# Nanobody changes against a helical patch on a HigB-family toxin

The most distinctive residue at this site is a tryptophan. It sits on a helix, with small nonpolar residues nearby, a glutamate to one side and a run of arginines to the other. A binder here has to satisfy greasy, acidic and basic neighbours at once.

The target is a bacterial HigB-family toxin, part of a type II toxin-antitoxin system. The binder is a nanobody. Every structure and outcome below is computed, not measured, and nobody has tested these effects at the bench.

Target sequence: MRIIAWSTLAAYVEGHPETAVPLTRWRTLLRAAKWASMDDVRRAAPNATVLNAERVKFEVAGGKHRLIVVIDFGRQIAFVKFIGTHGEYDKIDALTVSRF

Starting nanobody: QVQLVESGGGLVQAGGSLRLSCAASGRTSSIAIVGWFRQAPGKEREFVAAIRWRGGSTYYADSVKGRFTISRDNAKNTVYLQMNSLKPEDTAVYYCAATDLLTTLYSNPELYEYWGQGTQVTVSS

Here is the predicted structure of the unmutated complex.
Amino acid sequence: MRIIAWSTLAAYVEGHPETAVPLTRWRTLLRAAKWASMDDVRRAAPNATVLNAERVKFEVAGGKHRLIVVIDFGRQIAFVKFIGTHGEYDKIDALTVSRF
Amino acid sequence: QVQLVESGGGLVQAGGSLRLSCAASGRTSSIAIVGWFRQAPGKEREFVAAIRWRGGSTYYADSVKGRFTISRDNAKNTVYLQMNSLKPEDTAVYYCAATDLLTTLYSNPELYEYWGQGTQVTVSS
């Protein structure tokens, strides 16, 4: 599926070097993925938590970082809504955040 | 998408020189780092050199430092690897690769999304 936008995560890597490898692996997983439902997400990504009908949280770099995406299953697009530290994640509403 | 095409490989005697080229096309504005990697038969792919697309900072493996020079022609979207004082140990397929990540992990091939098909360099003794 397509990622909108990877450039946001690439910019985050510059400030958080420990995220380079895990985010590259996450990109590889998503680009190859053809998920049709949240059940497919749960099966493929053990570091994922399904938040609602469209939102998924991913743990990155041993849980030190959180990534939130909105998945459009019909269009096969993942929209990046949040990337931040565990502490920053605790201060936002995961169901509504739209930083990007 | 970024496409990378290597050229300039060939057969050369030990002590000789070759210049490899890596022509980038497509969405080249997203490129952050271009790297050269090489793989000899039966060995793992190894880092050779890298250059930042902007600013032009260069990095080298210890085994090639002082002998190889990486450079970029901004007008042509082309990266060069000037290889001097070649040794039989330099015999390998040389790959150009690109990443959109600004990282100090420039020697890790996993971080490179785009790869050329490779060009053979053979150094005879």
């Amino acid at each position: 599926m397509r990622i909108i936008a990877w450039s946001t995560l690439a910019a985050y890597v510059e400030g958080h070097p420990e995220t380079a490898v895990p985010l590259t692996r996450w990109r590889t997983l998503l680009r190859a993925a053809k998920w049709a439902s949240m059940d497919d997400v749960r099966r493929a990504a053990p570091n994922a938590t399904v938040l609602n009908a469209e939102r998924v949280k991913f743990e990155v770099a041993g849980g030190k970082h959180r990534l939130i995406v909105v998945i459009d299953f019909g269009r096969q697009i993942a929209f990046v809504k949040f990337i931040g530290t565990h502490g920053e994640y605790d201060k936002i509403d995961a169901l509504t955040v739209s930083r990007f | 998408q970024v496409q990378l095409v290597e050229s300039g490989g060939g057969l050369v005697q030990a002590g000789g020189s070759l210049r490899l080229s890596c022509a980038a096309s497509g969405r080249t504005s997203s490129i952050a780092i271009v790297g050269w990697f090489r793989q000899a038969p039966g060995k793992e792919r190894e880092f050779v050199a890298a250059i930042r697309w902007r600013g032009g900072s260069t990095y080298y493996a210890d085994s090639v430092k002082g002998r190889f020079t990486i450079s970029r022609d901004n007008a042509k979207n082309t990266v060069y690897l000037q290889m001097n004082s070649l040794k039989p140990e330099d015999t390998a397929v040389y790959y150009c690769a690109a990443t959109d990540l600004l990282t100090t992990l420039y020697s890790n091939p996993e971080l490179y999304e785009y790869w050329g098909q490779g060009t053979q360099v053979t150094v005879s003794s």

Numbering runs sequentially along each chain, so it won't match standard antibody schemes. The tryptophan is the target's Trp6. In the starting model, the binder's long CDR3 loop does most of the work: Asp100 and Leu101 meet Trp6, Leu102 meets Glu14, Leu111 covers Ala20, Val21 and Thr24, and Glu110 and Glu113 pair with arginines. Each variant is compared with the reference, the best design so far, and replaces it only if predicted to be better.

## L101F with E113Q

Here's my read on L101F with E113Q: probably a large loss in affinity. In CDR3, the binder's Leu101 had rested against the target's Trp6, Ala10 and Val13, while Glu113 formed salt bridges with Arg27 and Arg31. With both changed, the model no longer settled on a placement, so there are no new contacts to compare. Phenylalanine's extra bulk may be part of the problem, but the pair can't be separated. The reference stayed.

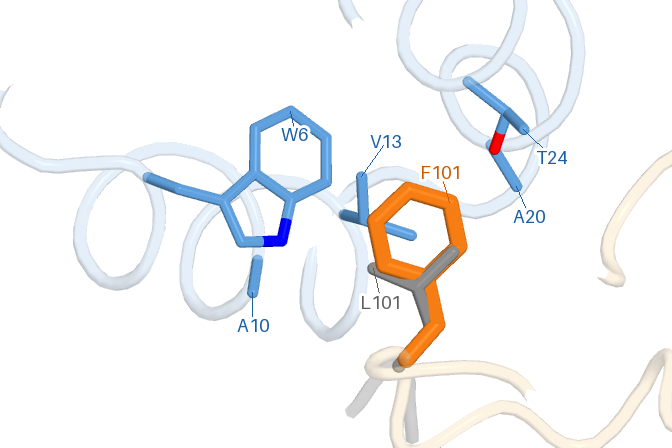
Close-up of L101F, with the old side chain in gray, the new one in orange, and the target's Trp6, Ala10, Val13, Ala20 and Thr24 in blue. Throughout, dashed lines are the polar contacts of just the one model drawn; some don't hold up in repeat predictions, and the text doesn't count them.

## L105H with N108D

Scored L105H with N108D. Verdict: a large predicted loss. Both residues sit in the middle of CDR3, where Leu105 lightly touched the target's Ala20 and Asn108 lightly touched Val21. The variant gave no trustworthy pose. The likely issue is polarity, since histidine and aspartate are both poor company for nonpolar neighbours, though neither change was isolated. The reference stayed.

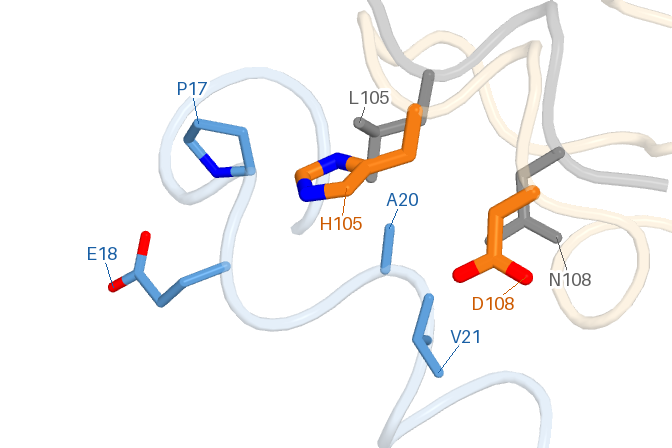
Close-up of L105H and N108D, with the target's Pro17, Glu18, Ala20 and Val21.

## L105W

With the reference as the baseline, L105W is predicted to lower affinity for the target, and by a lot. This time position 105 changed alone. Leucine's light touch on the target's Ala20 gave way to a binding mode the model couldn't pin down. Tryptophan is much larger than leucine, so crowding is a reasonable guess. The reference stayed.

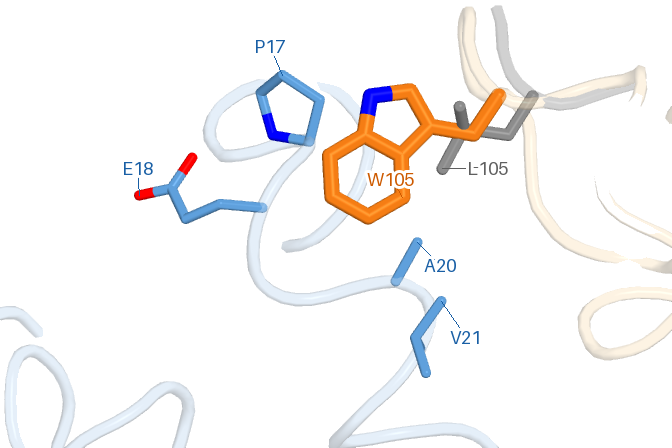
Close-up of L105W, with the target's Pro17, Glu18, Ala20 and Val21.

## L102Y with E113L

The L102Y and E113L variant is a keeper, predicted to bind the target better. Tyr102, in CDR3, still sat against the target's Glu14, as leucine had. Leu113 still leaned on Arg27 but gave up glutamate's salt bridges with Arg27 and Arg31, and Asp100 lost its own salt bridge with Arg27. The contact list therefore doesn't explain the gain, and credit can't be split between the two. Both changes entered the reference.

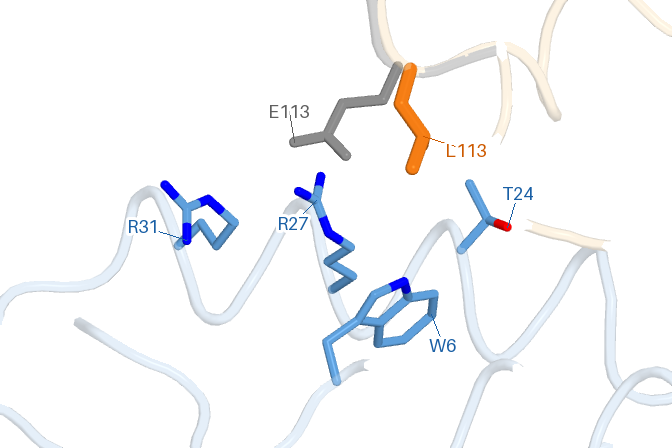
Close-up of E113L, with the target's Trp6, Thr24, Arg27 and Arg31.

## R54T with Y102A

R54T and Y102A, applied to this binder, yield a predicted looser binder of the target. Arg54 sits in CDR2 and had a salt bridge with the target's Glu14, while Tyr102 approached the same glutamate from CDR3. Thr54 made no lasting contact. Ala102 still touched Glu14, but Asp100 lost its hydrogen bond to Trp6. Losing the positive charge opposite Glu14 probably hurt, though two changes were in play. The reference stayed.

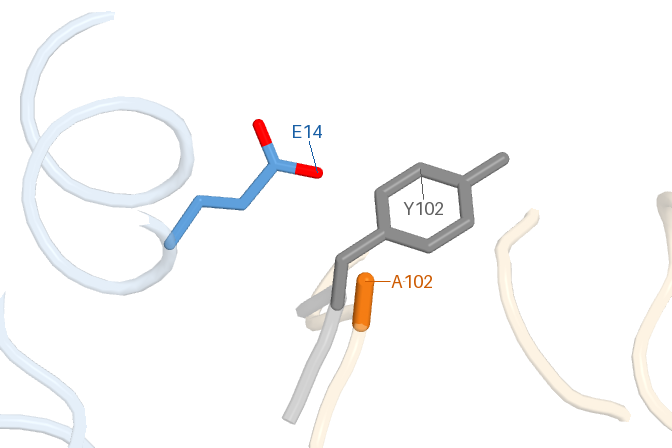
Close-up of Y102A, with the target's Glu14.

## L113Y

Here's my read on L113Y: probably a loss in affinity. On paper, the new tyrosine in CDR3 did more than leucine, touching the target's Arg27, Thr28 and Arg31 and adding a hydrogen bond to Arg31. Asp100 also regained its salt bridge with Arg27. But Tyr102 lost its contact with Glu14, and that may be the price of a larger side chain at 113. The reference kept Leu113.

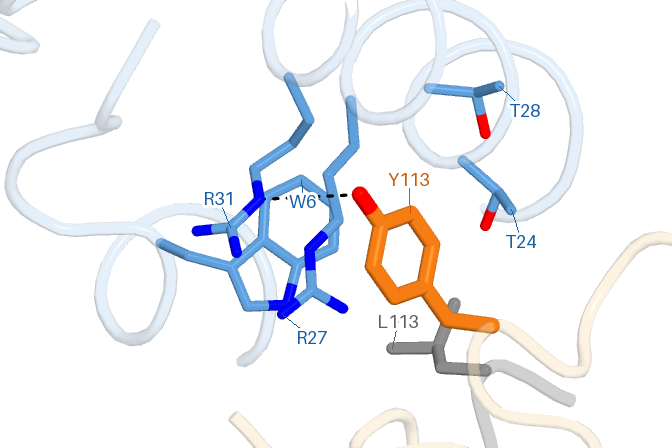
Close-up of L113Y, with the target's Trp6, Thr24, Arg27, Thr28 and Arg31.

## L101Y with E110V

Scored L101Y with E110V. Verdict: a large predicted loss. Leu101 had covered the target's Trp6, Ala10 and Val13, and Glu110, further along CDR3, had a salt bridge with Arg25. The model couldn't place this variant reliably. Valine can't pair with an arginine, which may account for some of the damage, but tyrosine at 101 could equally be responsible. The reference stayed.

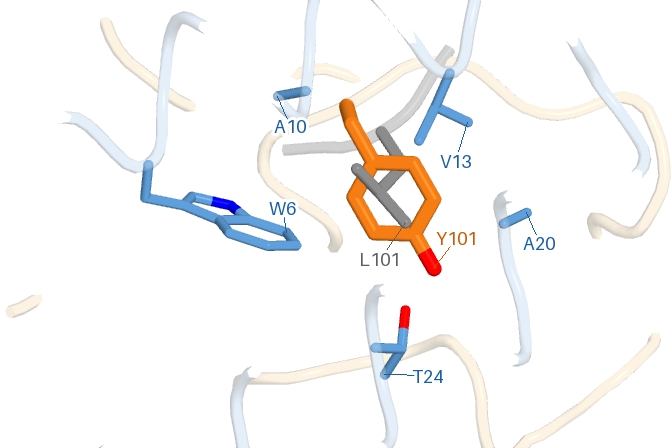
Close-up of L101Y, laid onto the earlier design's pose, with the target's Trp6, Ala10, Val13, Ala20 and Thr24.

## R52I with R54S

With the reference as the baseline, R52I with R54S is predicted to lower affinity for the target. Both positions are in CDR2, near the target's Glu14. Arg52 only brushed it, while Arg54 held it in a salt bridge. Neither replacement kept a steady contact, and in CDR3 Leu111 lost its packing on Thr24. The missing charge opposite Glu14 is the likeliest cause, although the changes came together. The reference stayed.

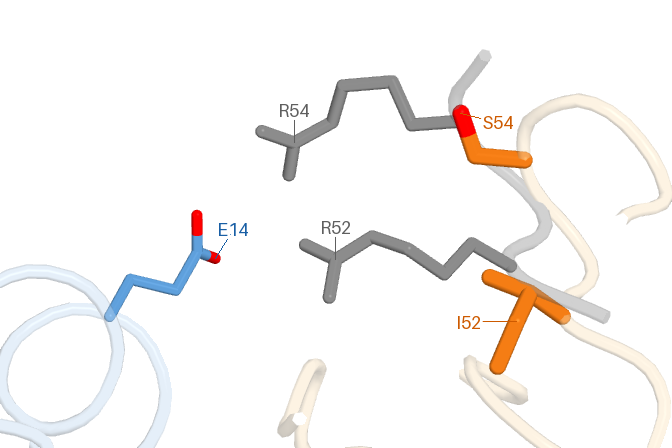
Close-up of R54S and R52I, with the target's Glu14.

## L105V

The L105V variant is predicted to bring no gain and no loss. In the middle of CDR3, valine touched the target's Pro17, Ala20 and Val21 as lightly as leucine had touched the last two. Around it, contacts were traded: Asp100 regained its salt bridge with Arg27, and Leu101 and Thr103 reached Ala20, while Leu111 lost its grip on Ala20, Val21 and Thr24. Those shifts may simply cancel. The reference kept Leu105.

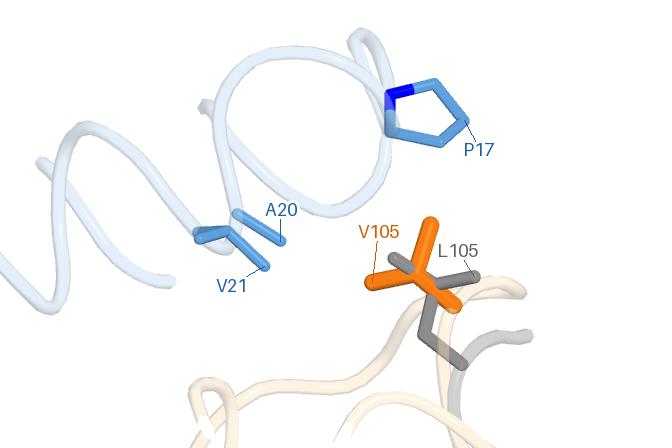
Close-up of L105V, with the target's Pro17, Ala20 and Val21.

## Y102L with L111I

Y102L and L111I, applied to this binder, yield a predicted looser binder of the target. Leu102 still met the target's Glu14, but Ile111 only grazed Ala20, Val21 and Thr24, where leucine had packed firmly. New contacts from Leu101 to Ala20 and from Leu113 to Trp6 didn't make up for it. The weakened packing at 111 is a plausible reason, but Y102L could have contributed. The reference stayed.

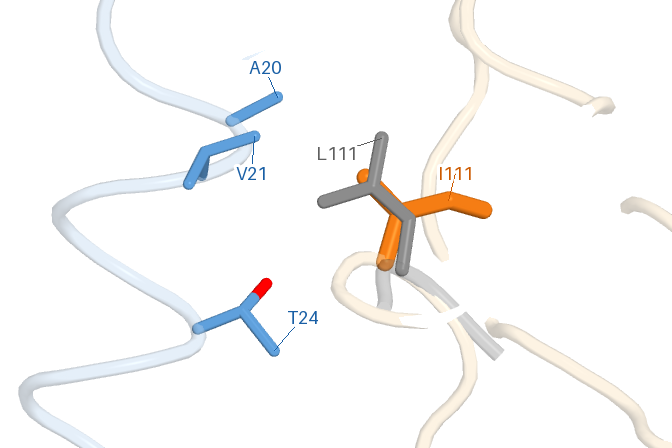
Close-up of L111I, with the target's Ala20, Val21 and Thr24.

## E110D

Here's my read on E110D: probably a large loss in affinity. The binder's Glu110, in CDR3, had packed against the target's Arg25 and formed a salt bridge with it. Aspartate carries the same charge on a shorter side chain, yet the predicted binding mode fell apart. That suggests reach matters here as well as charge. The reference kept Glu110.

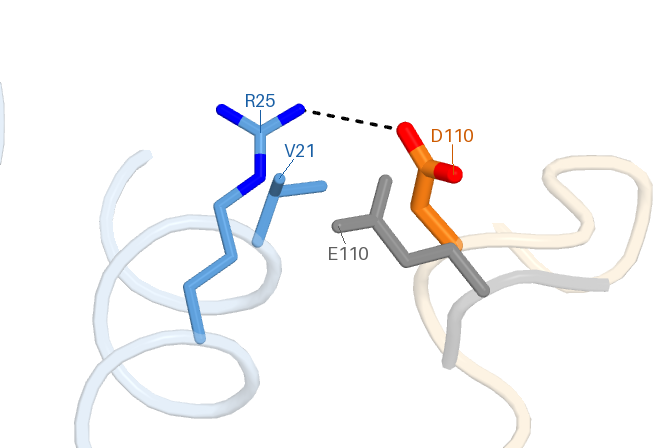
Close-up of E110D, with the target's Val21 and Arg25.

## R54S with L113E

Scored R54S with L113E. Verdict: a predicted loss. In CDR3, Glu113 recovered the salt bridges with the target's Arg27 and Arg31, and Asp100 paired with Arg27 too. In CDR2, Ser54 left Glu14 without its salt bridge. The restored pairs evidently didn't compensate in the model, perhaps because of that missing charge at 54, though the two effects can't be teased apart. The reference stayed.

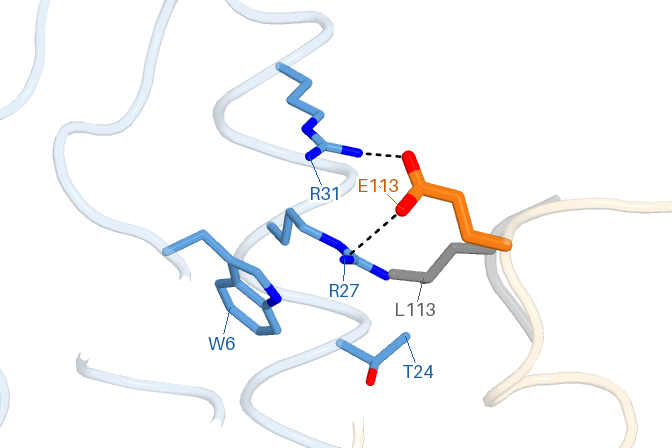
Close-up of L113E, with the target's Trp6, Thr24, Arg27 and Arg31.

## D100W with L113Q

With the reference as the baseline, D100W with L113Q is predicted to lower affinity for the target sharply. Asp100, early in CDR3, had a hydrogen bond to the target's Trp6, and Leu113 lay against Arg27. The model found no dependable pose for the variant. Swapping a small acidic residue for a large, uncharged one may well have been disruptive, but glutamine at 113 can't be ruled out. The reference stayed.

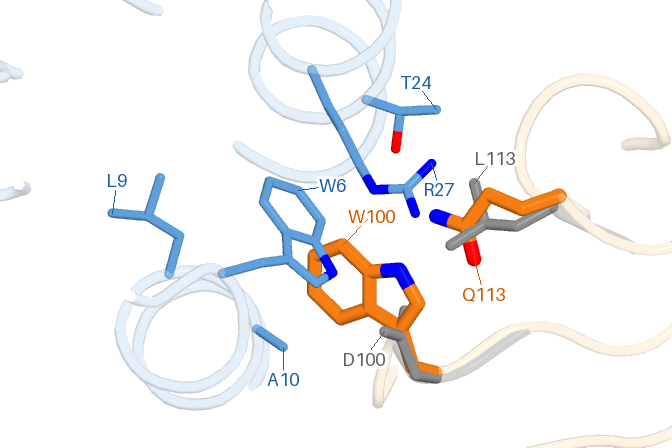
Close-up of D100W and L113Q, laid onto the earlier design's pose, with the target's Trp6, Leu9, Ala10, Thr24 and Arg27.

## R52F with N108M

The R52F and N108M variant is one to drop, predicted to bind the target worse. Met108, in CDR3, packed on the target's Val21 where asparagine had only touched it. Phe52, in CDR2, lost even arginine's light contact with Glu14. Elsewhere, Glu110 lost its salt bridge with Arg25 and Leu111 came away from Ala20 and Val21. The lost charge pair probably outweighed the greasy gain. The reference stayed.

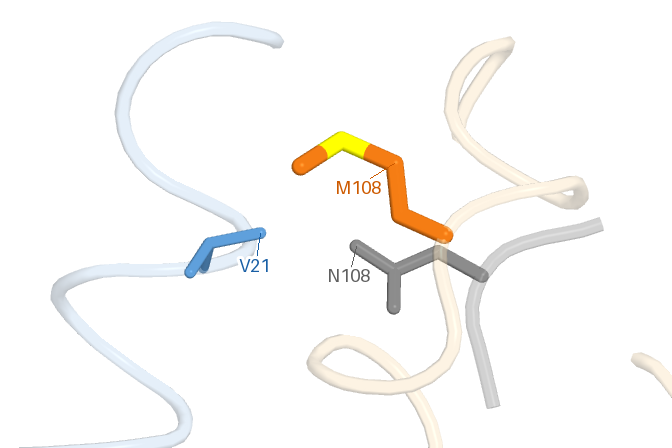
Close-up of N108M, with the target's Val21.

## Y114K

Y114K, applied to this binder, yields a predicted tighter binder of the target. Tyr114, at the end of CDR3, had barely met the target's Arg27, and Lys114 made no steady contact at all. What changed was next door: Asp100 regained its salt bridge with Arg27, and Leu113 now packed on Thr24. The benefit therefore looks indirect, and the contacts don't show how lysine brings it about. Lys114 entered the reference.

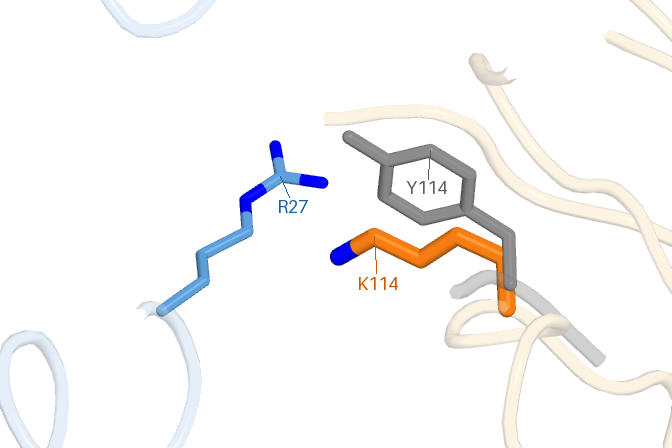
Close-up of Y114K, with the target's Arg27.

## L111V

Here's my read on L111V: probably a large loss in affinity. Leu111, in CDR3, had packed against the target's Ala20, Val21 and Thr24. Valine is also nonpolar but smaller, and the model lost confidence in where the binder sits. Too little side chain to fill the space is a fair inference. The reference kept Leu111.

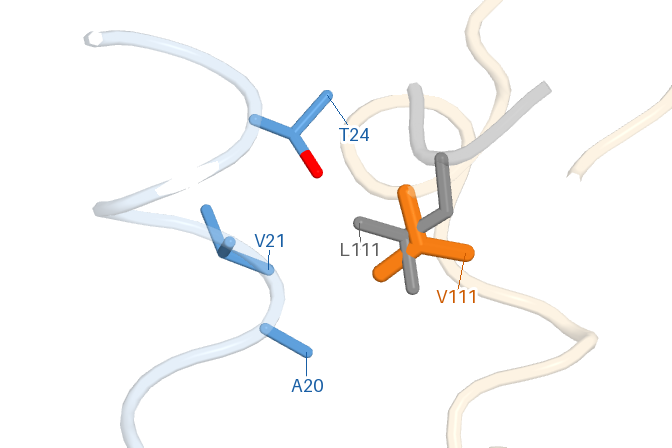
Close-up of L111V, with the target's Ala20, Val21 and Thr24.

## L105V again, now beside Lys114

Scored L105V on the new reference. Verdict: a predicted gain. Val105 again lightly touched the target's Pro17, Ala20 and Val21. Leu101 and Thr103 now packed on Ala20, and Asn108 on Val21. In exchange, Leu111 lost its packing on Ala20 and Val21, and Glu110 kept only its salt bridge with Arg25. The smaller side chain may let neighbouring residues come closer. Val105 entered the reference.

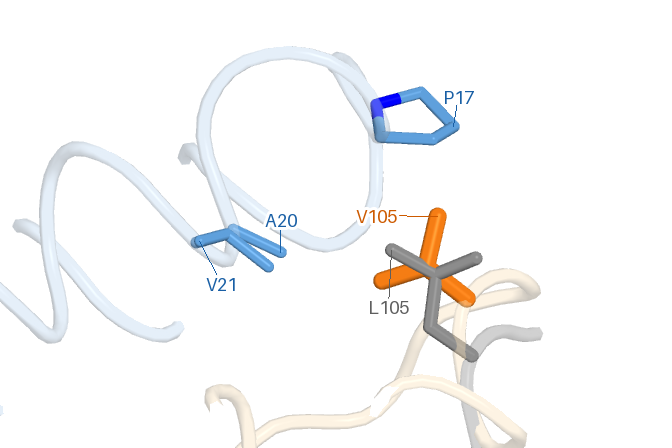
Close-up of L105V, with the target's Pro17, Ala20 and Val21.

## T104S with L111I

With the reference as the baseline, T104S with L111I is predicted to raise affinity for the target. Ser104, in CDR3, grazed the target's Pro17 just as threonine had. Ile111 packed on Ala20 and Val21, which leucine was by then only brushing. That recovered nonpolar contact is the likelier source of the gain, though the pair was never split. Both changes entered the reference.

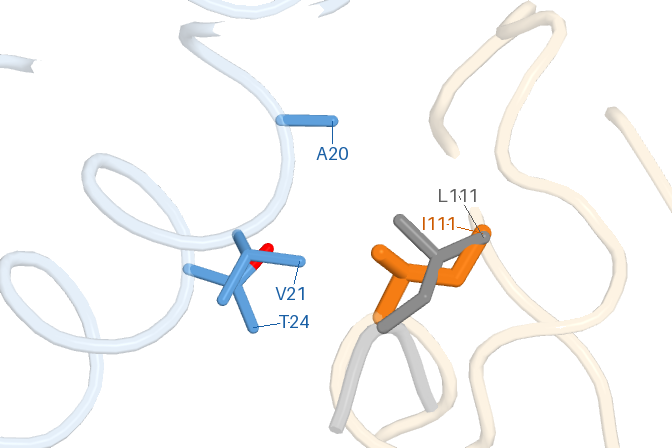
Close-up of L111I, with the target's Ala20, Val21 and Thr24.

## R54P

The R54P variant is one to drop, predicted to bind the target far worse. It changed CDR2 alone, and Pro54 made no steady contact where arginine had held the target's Glu14 in a salt bridge. Proline has no charge to offer glutamate, and its rigidity may also have disturbed the loop. The reference kept Arg54.

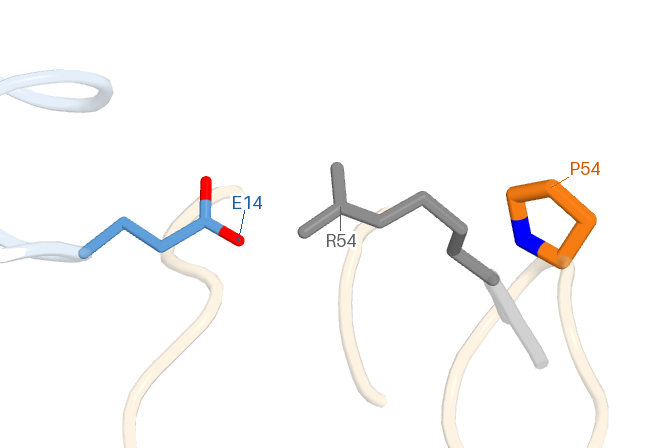
Close-up of R54P, with the target's Glu14.

## The final design

The best design carries L102Y, T104S, L105V, L111I, E113L and Y114K. It is predicted to be far better than the starting nanobody, with a confidently modelled interface.

Final nanobody: QVQLVESGGGLVQAGGSLRLSCAASGRTSSIAIVGWFRQAPGKEREFVAAIRWRGGSTYYADSVKGRFTISRDNAKNTVYLQMNSLKPEDTAVYYCAATDLYTSVYSNPEIYLKWGQGTQVTVSS

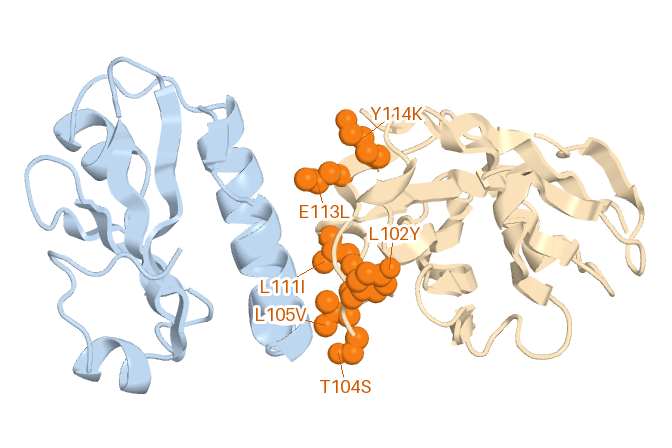
The whole final complex, with the target in pale blue, the binder in pale orange, and the side chains that differ from the start as orange spheres.

## What this target wants from a binder

The predictions favor a charge match at both ends of the site. Opposite the target's Glu14, keep arginine at position 54: every variant without it was predicted to be worse, including the one that changed nothing else. Opposite Arg25, keep glutamate at 110, since even aspartate fared badly. Asp100, which meets Trp6 and Arg27, is also worth keeping, though its only replacement came with a second change.

Between the charges, the target wants nonpolar side chains of the right size. Leucine at 101 covers Trp6, Ala10, Val13 and Ala20, and both larger aromatics tried there did poorly, each alongside another change. Position 105 favors something small, such as valine, over tryptophan. Position 111 needs more than valine. Isoleucine did well there only in the later setting, so its value seems to depend on its neighbours.

More contacts with arginine are not automatically better. At 113, leucine is favored over tyrosine, even though tyrosine added a hydrogen bond. Tyrosine at 102 looks useful beside Glu14 but was never tested alone. Lysine at 114 helped without touching the target steadily, a reminder that a residue can matter through its neighbours.